User: The target is aminomethyltransferase from a Tissierellia bacterium.

Target sequence: MAQKSGGLKRKIVGFELLDKRISRHGYEVYSENEKIGIVTTGYQSPTLQKSIGLALIDAQYAALGNEIYIDIRNKKVPAKIVSRSFYKK

Starting minibinder: SEELRELREEFRETRELFEGFLDFQREEMRDLERMARRGSPKYSPEKLEELLENTKATFEEDIRIFNRMMRKMERQIRELEREERRRRRNQ

Predicted starting complex, target first:
């Protein structure tokens, strides 16, 4: 049986939503049908015109480019894990 | 210990990622303020005010979240350091 999040090593990652919706602190993060973490914060970037954020997730899912899903009001919204250089100047 | 080393590494990585995220938000606030002063072909004055207000509110909340996470991780690190010192005294 797959482990629930919070019982395994966790890692904070940056993500980009593939949608205009905004993720918020506490929203659940999924891989397929398994909860893998929680959104730490979400932010609509006016200059990037993208919805981005940070999430704390099970480390096994934290590979750059990996597709994850944010549960926003019962809709699984796709997101992609991005490197921290996405945020650097 | 391996656990302490891993937690210290996690602390450093979290701090770096979050600080970069906050720095990016600061730069965007500066950009929006410049647009408001000089005008922008992309955004009306009303939209610029809305974007700036929303970005400031998000930034302030993100600082609180960041500080809470860092304090929690620091406590965990200190607890492990105390436990390791206790174990070494008992050997």

Advisor: All structures and binding effects here are computed estimates, with no experimental test behind them.

User: I'm curious whether the binder change E10F leaves the target bound more firmly than the starting design, our baseline, does.

Advisor: No, about as firmly, by prediction. E10, in the first helix, only grazes target R10. Phenylalanine reaches target K11, I12 and L56, but binder F24 loses target I52. The added hydrophobic contact brings no clear benefit, and the baseline stays.

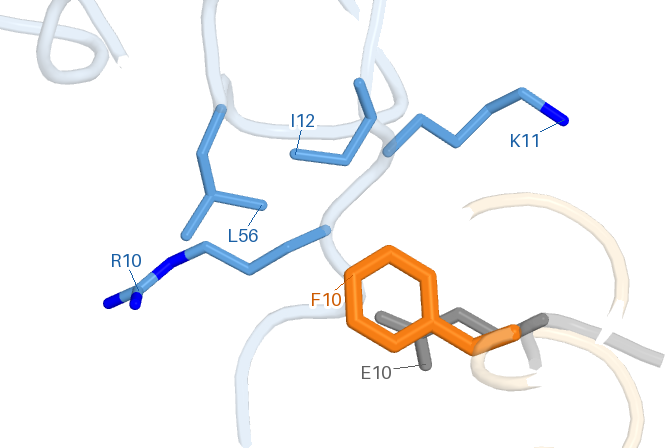
E10F beside target R10, K11, I12 and L56, with the old side chain gray, the new one orange and target residues blue. The close-ups each come from a single predicted structure, whose polar contacts are dashed; only those that persist from model to model count as bonds in the text.

User: Is binding diminished in the candidate with F24M, Q25F, D31H and Y43V?

Advisor: Yes, greatly diminished in the prediction, with no reliable binding arrangement. In the baseline, F24 lies against target Y43, L48, I52 and Y87, Q25 meets target Y43, and D31 brushes target T47. The binder's own Y43, in its loop, hydrogen-bonds to target Q49 and the P46 backbone, which valine's side chain cannot do. No single change can be blamed.

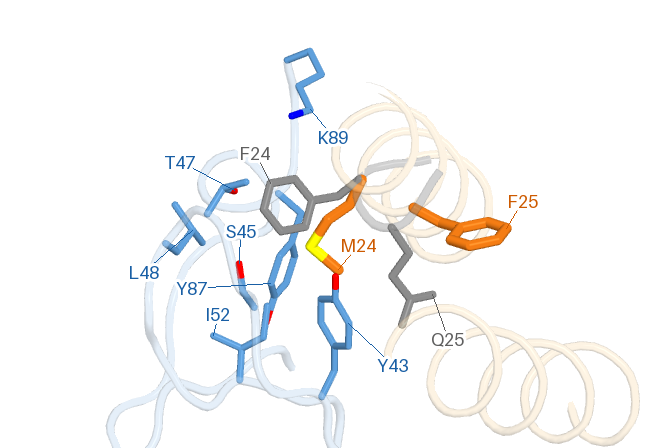
F24M and Q25F laid onto the baseline pose, near target Y43, L48, I52 and Y87.

User: Do E6N, E16Q, L17A and D62P together leave affinity intact?

Advisor: No, predicted affinity drops. N6 remains peripheral, but Q16 loses the salt bridge to target R84, and A17 keeps target I12 and R84 while losing V13 and L54. P62, in the second helix, gives up the hydrogen bond to target T41. New salt bridges elsewhere apparently cannot compensate.

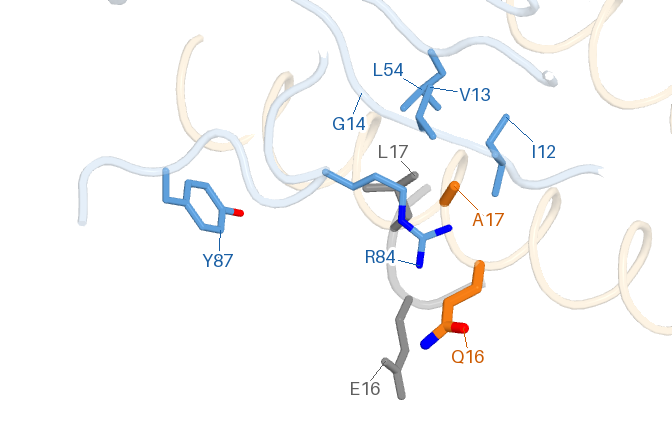
L17A and E16Q with target I12, V13, L54 and R84.

User: Is D31E a neutral change as far as binding goes?

Advisor: Yes, it is predicted to be neutral. The longer acid rests against target T47, which aspartate only skims, and binder E6 gains a salt bridge to target K9. Neither is enough to displace the baseline.

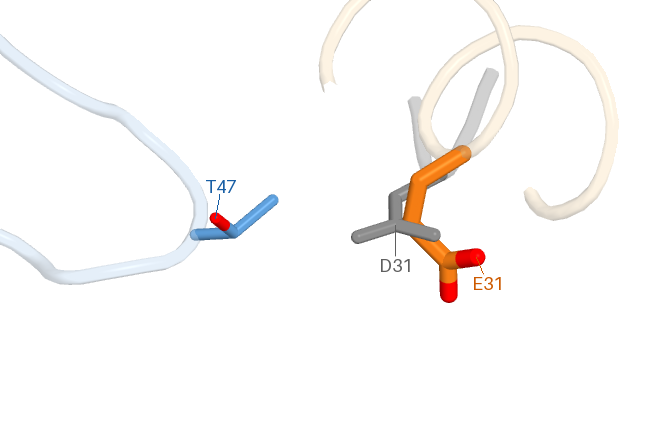
D31E beside target T47.

User: Does F21H hold the target more firmly than the baseline does?

Advisor: No, the modeled hold is about the same. F21 nestles among target T41, Y43, I52, G53, L54 and Y87, whereas histidine keeps only Y43 and L54. The contacts don't explain why so little is lost, though a flat ring may suffice here. F21 stays.

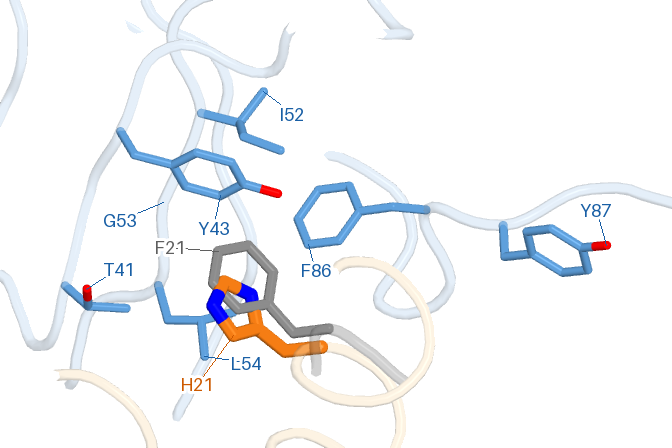
F21H among target T41, Y43, I52, G53, L54 and Y87.

User: Do E13M, E16R, F21M and L51H together diminish binding?

Advisor: Yes, predicted binding falls sharply, and no convincing complex forms. E13 has only faint contacts to lose, but E16R puts a positive charge where an acid pairs with target R84. F21M removes the ring from a largely hydrophobic patch, and L51H makes the partner of target P46 more polar. Any of these could contribute.

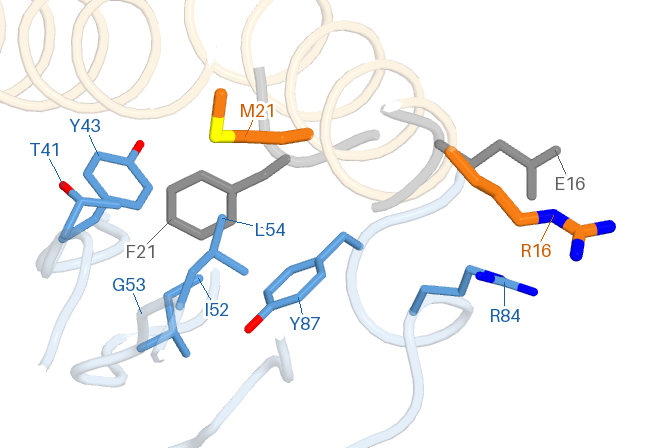
F21M and E16R laid onto the baseline pose, near target Y43, L54, R84 and Y87.

User: Does D62I leave affinity intact?

Advisor: No, computed affinity drops steeply. Isoleucine still touches target T41 but cannot hydrogen-bond to it as aspartate does. Binder E61 takes up a bond to T41, while binder T14, F18 and F21 lose target I12, T40 and T41, respectively. This suggests that a polar bond from position 62 helps seat the wider interface.

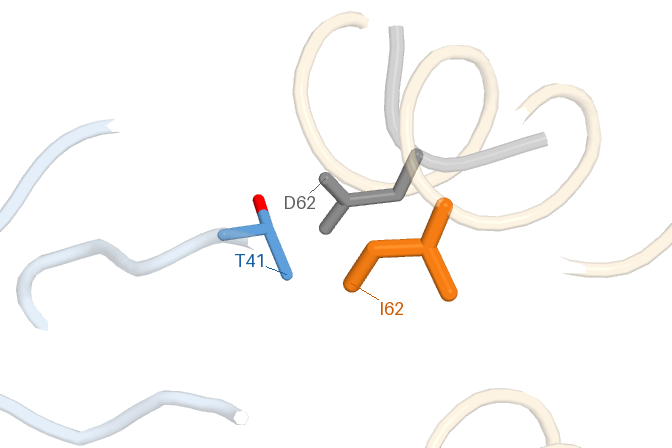
D62I beside target T41.

User: Is E13P neutral for binding?

Advisor: Yes, neutral in the prediction. E13 brushes target K11 and R84, and proline still brushes R84. Proline usually strains a helix, and binder T14 and M69 do lose target I12, but binder F66 gains target T40, T41 and L54, perhaps offsetting that. The baseline stays.

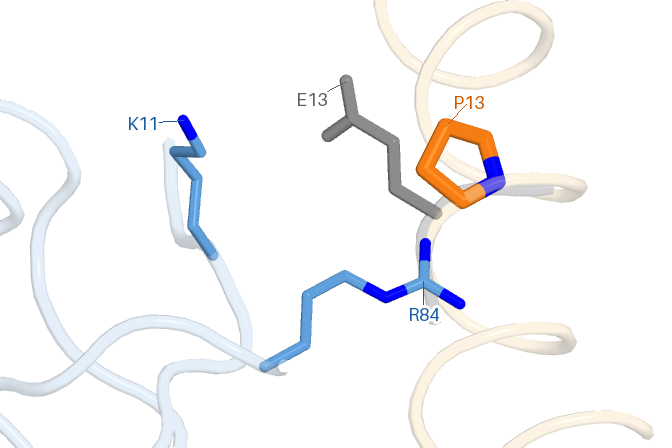
E13P near target K11 and R84.

User: I'd like to know whether G20A leaves the target bound more firmly.

Advisor: Yes, more firmly, by prediction, and this candidate becomes the baseline. The contacts don't explain it: glycine grazes target Y87, alanine has no lasting target contact, and binder M69 loses target I12. Alanine favors helices more than glycine does, so it may steady the stretch carrying binder L17, F21 and F24.

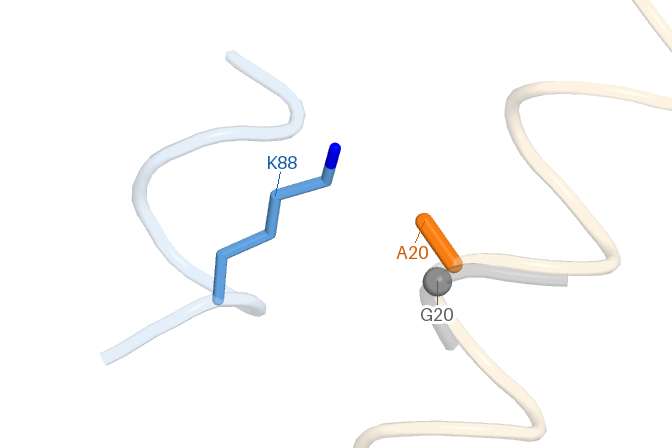
G20A with target K88.

User: Is binding diminished with A20I, E27D, E61R and I65V?

Advisor: Yes, the expected loss is large. I20 now presses against target I12, L54 and R84, and the binder shifts. D27 meets target Y87 instead of skimming K89, position 61 still has no steady partner, and V65 loses target H25. Isoleucine may be too bulky at 20, although its effect isn't isolated.

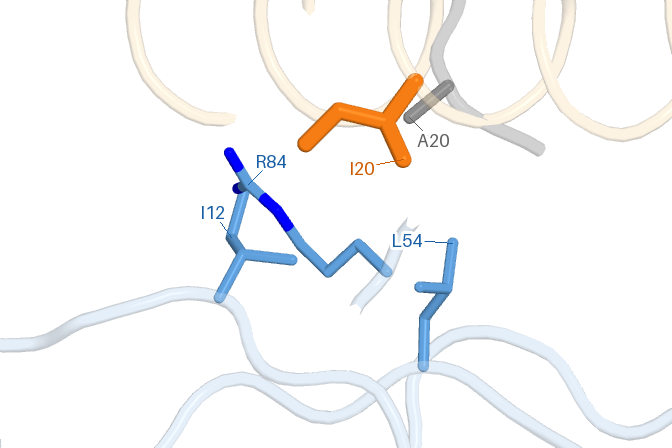
A20I with target I12, L54 and R84, the old binder laid onto the new pose.

User: Does L51F preserve affinity?

Advisor: Yes, predicted affinity is intact. Both side chains lie against target P46, so either hydrophobic shape seems to suit that loop. Binder T55 gains a hydrogen bond to target Y43, while binder I65 loses target H25. The baseline keeps L51.

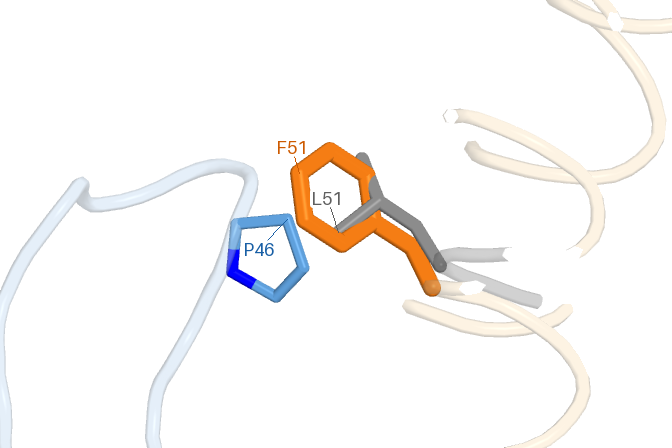
L51F beside target P46.

User: Is the combination of T14F, L17W, F24I and L32M neutral?

Advisor: No, it is predicted to be highly detrimental. F14 keeps target I12, and W17 adds target G14, S83 and Y87 while losing V13. I24 retains only target Y87, giving up Y43 and L48, and M32 nearly loses target P46. Extra bulk at 17 apparently fails to offset the thinner packing farther along the helix, and could itself be disruptive.

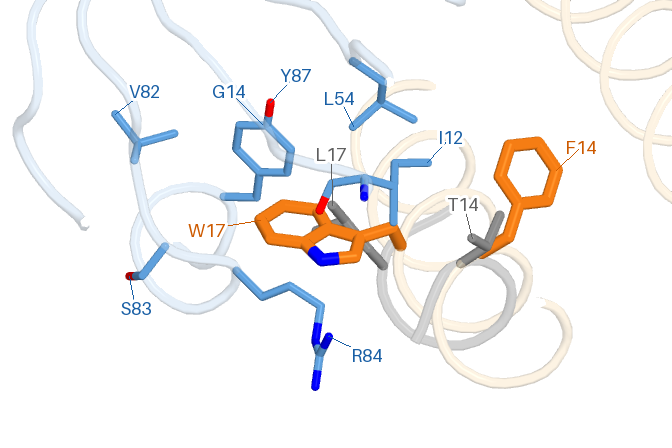
L17W and T14F with target I12, G14, L54, S83, R84 and Y87.

User: Do T14I, F24Q, Y43L and T58K give a firmer hold than the baseline?

Advisor: No, the modeled hold is far weaker. I14 loses target I12, and Q24 trades hydrophobic packing for a hydrogen bond to the target R84 backbone. Binder L43 loses the bonds to target P46 and Q49. K58 keeps target Y43 and bonds to the target G42 backbone, but nears target R24, a likely source of repulsion. The individual costs are uncertain.

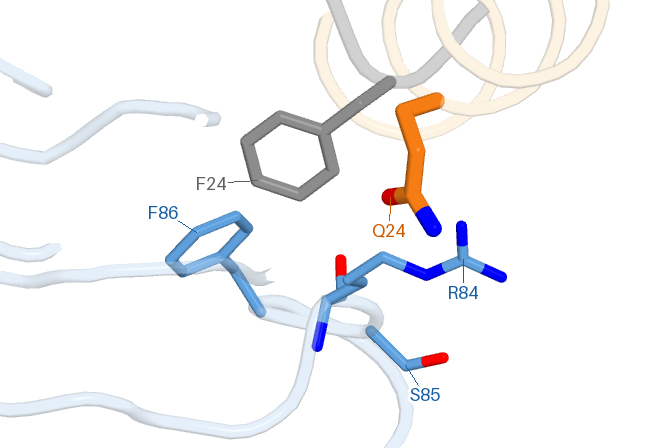
F24Q with target R84, S85 and F86, the old binder laid onto the new pose.

User: Does L17M diminish binding?

Advisor: No, predicted binding is essentially undiminished. Methionine keeps target I12, L54 and R84 but loses V13, while binder A20 picks up target R84. A flexible hydrophobic side chain of similar size seems adequate, though the baseline retains leucine.

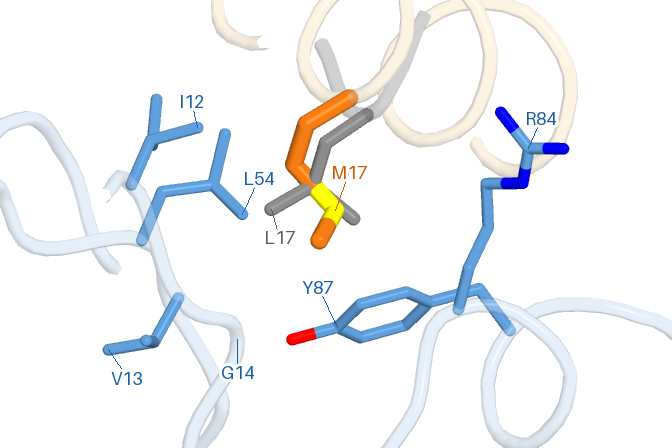
L17M with target I12, V13, L54 and R84.

User: Do E13D, M69L, Q76E and L80A leave affinity intact?

Advisor: Predicted affinity actually increases, making this the new baseline. D13 turns a glancing contact with target K11 into a salt bridge, and E76, where glutamine had no steady partner, pairs with target R10. L69 skims target T40 and L56, and position 80 remains off the interface. Binder M73 gains target L56, while binder E16 loses its bridge to target R84. Matching the target's positive charges plausibly helps, but no change can be credited alone.

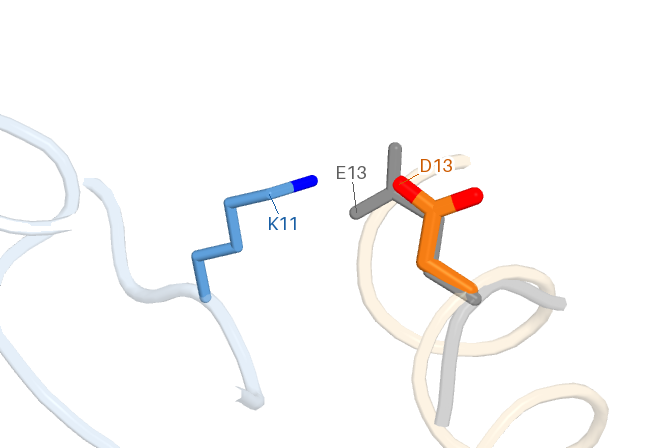
E13D beside target K11.

User: Are E10K, L17P, E27L and D31N, taken together, neutral?

Advisor: No, they are strongly detrimental in the prediction. K10 loses the salt bridge that E10 now makes with target R10, and binder D13 loses its bridge to target K11. P17 gives up target V13 and L54 and may distort the helix. L27 loses a faint contact with target K89, while N31 still grazes target T47. Lost charge pairing and packing probably both contribute.

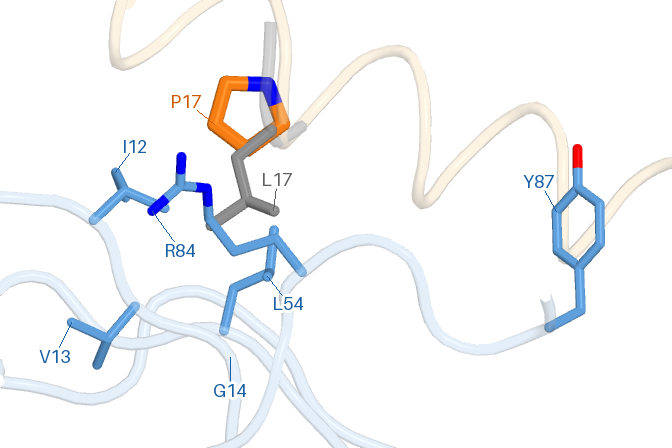
L17P with target I12, V13, L54 and R84.

User: Which design is best overall, and what does this target want from a binder?

Advisor: The best predicted binder carries G20A together with E13D, M69L, Q76E and L80A, and its interface is modeled with confidence.

Final sequence: SEELRELREEFRDTRELFEAFLDFQREEMRDLERMARRGSPKYSPEKLEELLENTKATFEEDIRIFNRLMRKMEREIREAEREERRRRRNQ

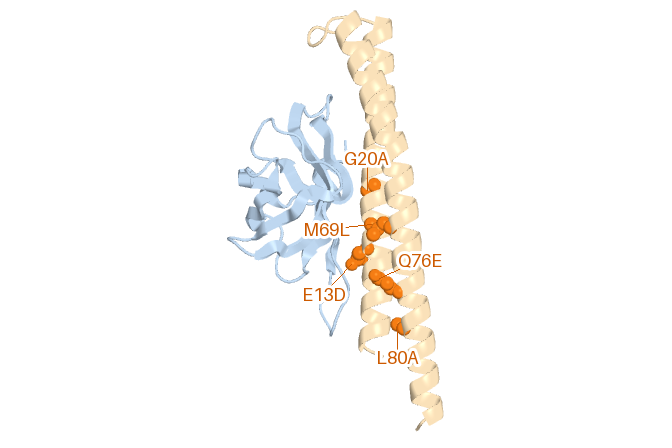
The whole final complex, with the target pale blue, the binder pale orange and side chains that differ from the start as orange spheres.

The predictions favor a hydrophobic face on the first helix: leucine or methionine at 17 against target I12 and L54, a ring at 21 against target Y43 and L54, and F24 against target L48 and Y87. Alanine is favored over glycine at 20, and leucine or phenylalanine suits 51, beside target P46.

Polar contacts surround that face. Binder D62 bonds to target T41 and is costly to replace with isoleucine. Binder E28, never varied, bonds to target Y43, S45 and T47, and binder Y43 bonds to target P46 and Q49. Acids at binder positions 9, 10, 13 and 76 pair with target K9, R10 and K11, although 10 and 13 tolerate uncharged replacements in the starting design.

On the less certain evidence of combined changes, the predictions argue against replacing binder F24 or Y43, putting alanine, proline or tryptophan at 17, adding bulk beyond alanine at 20, and placing positive charges near the target's arginines.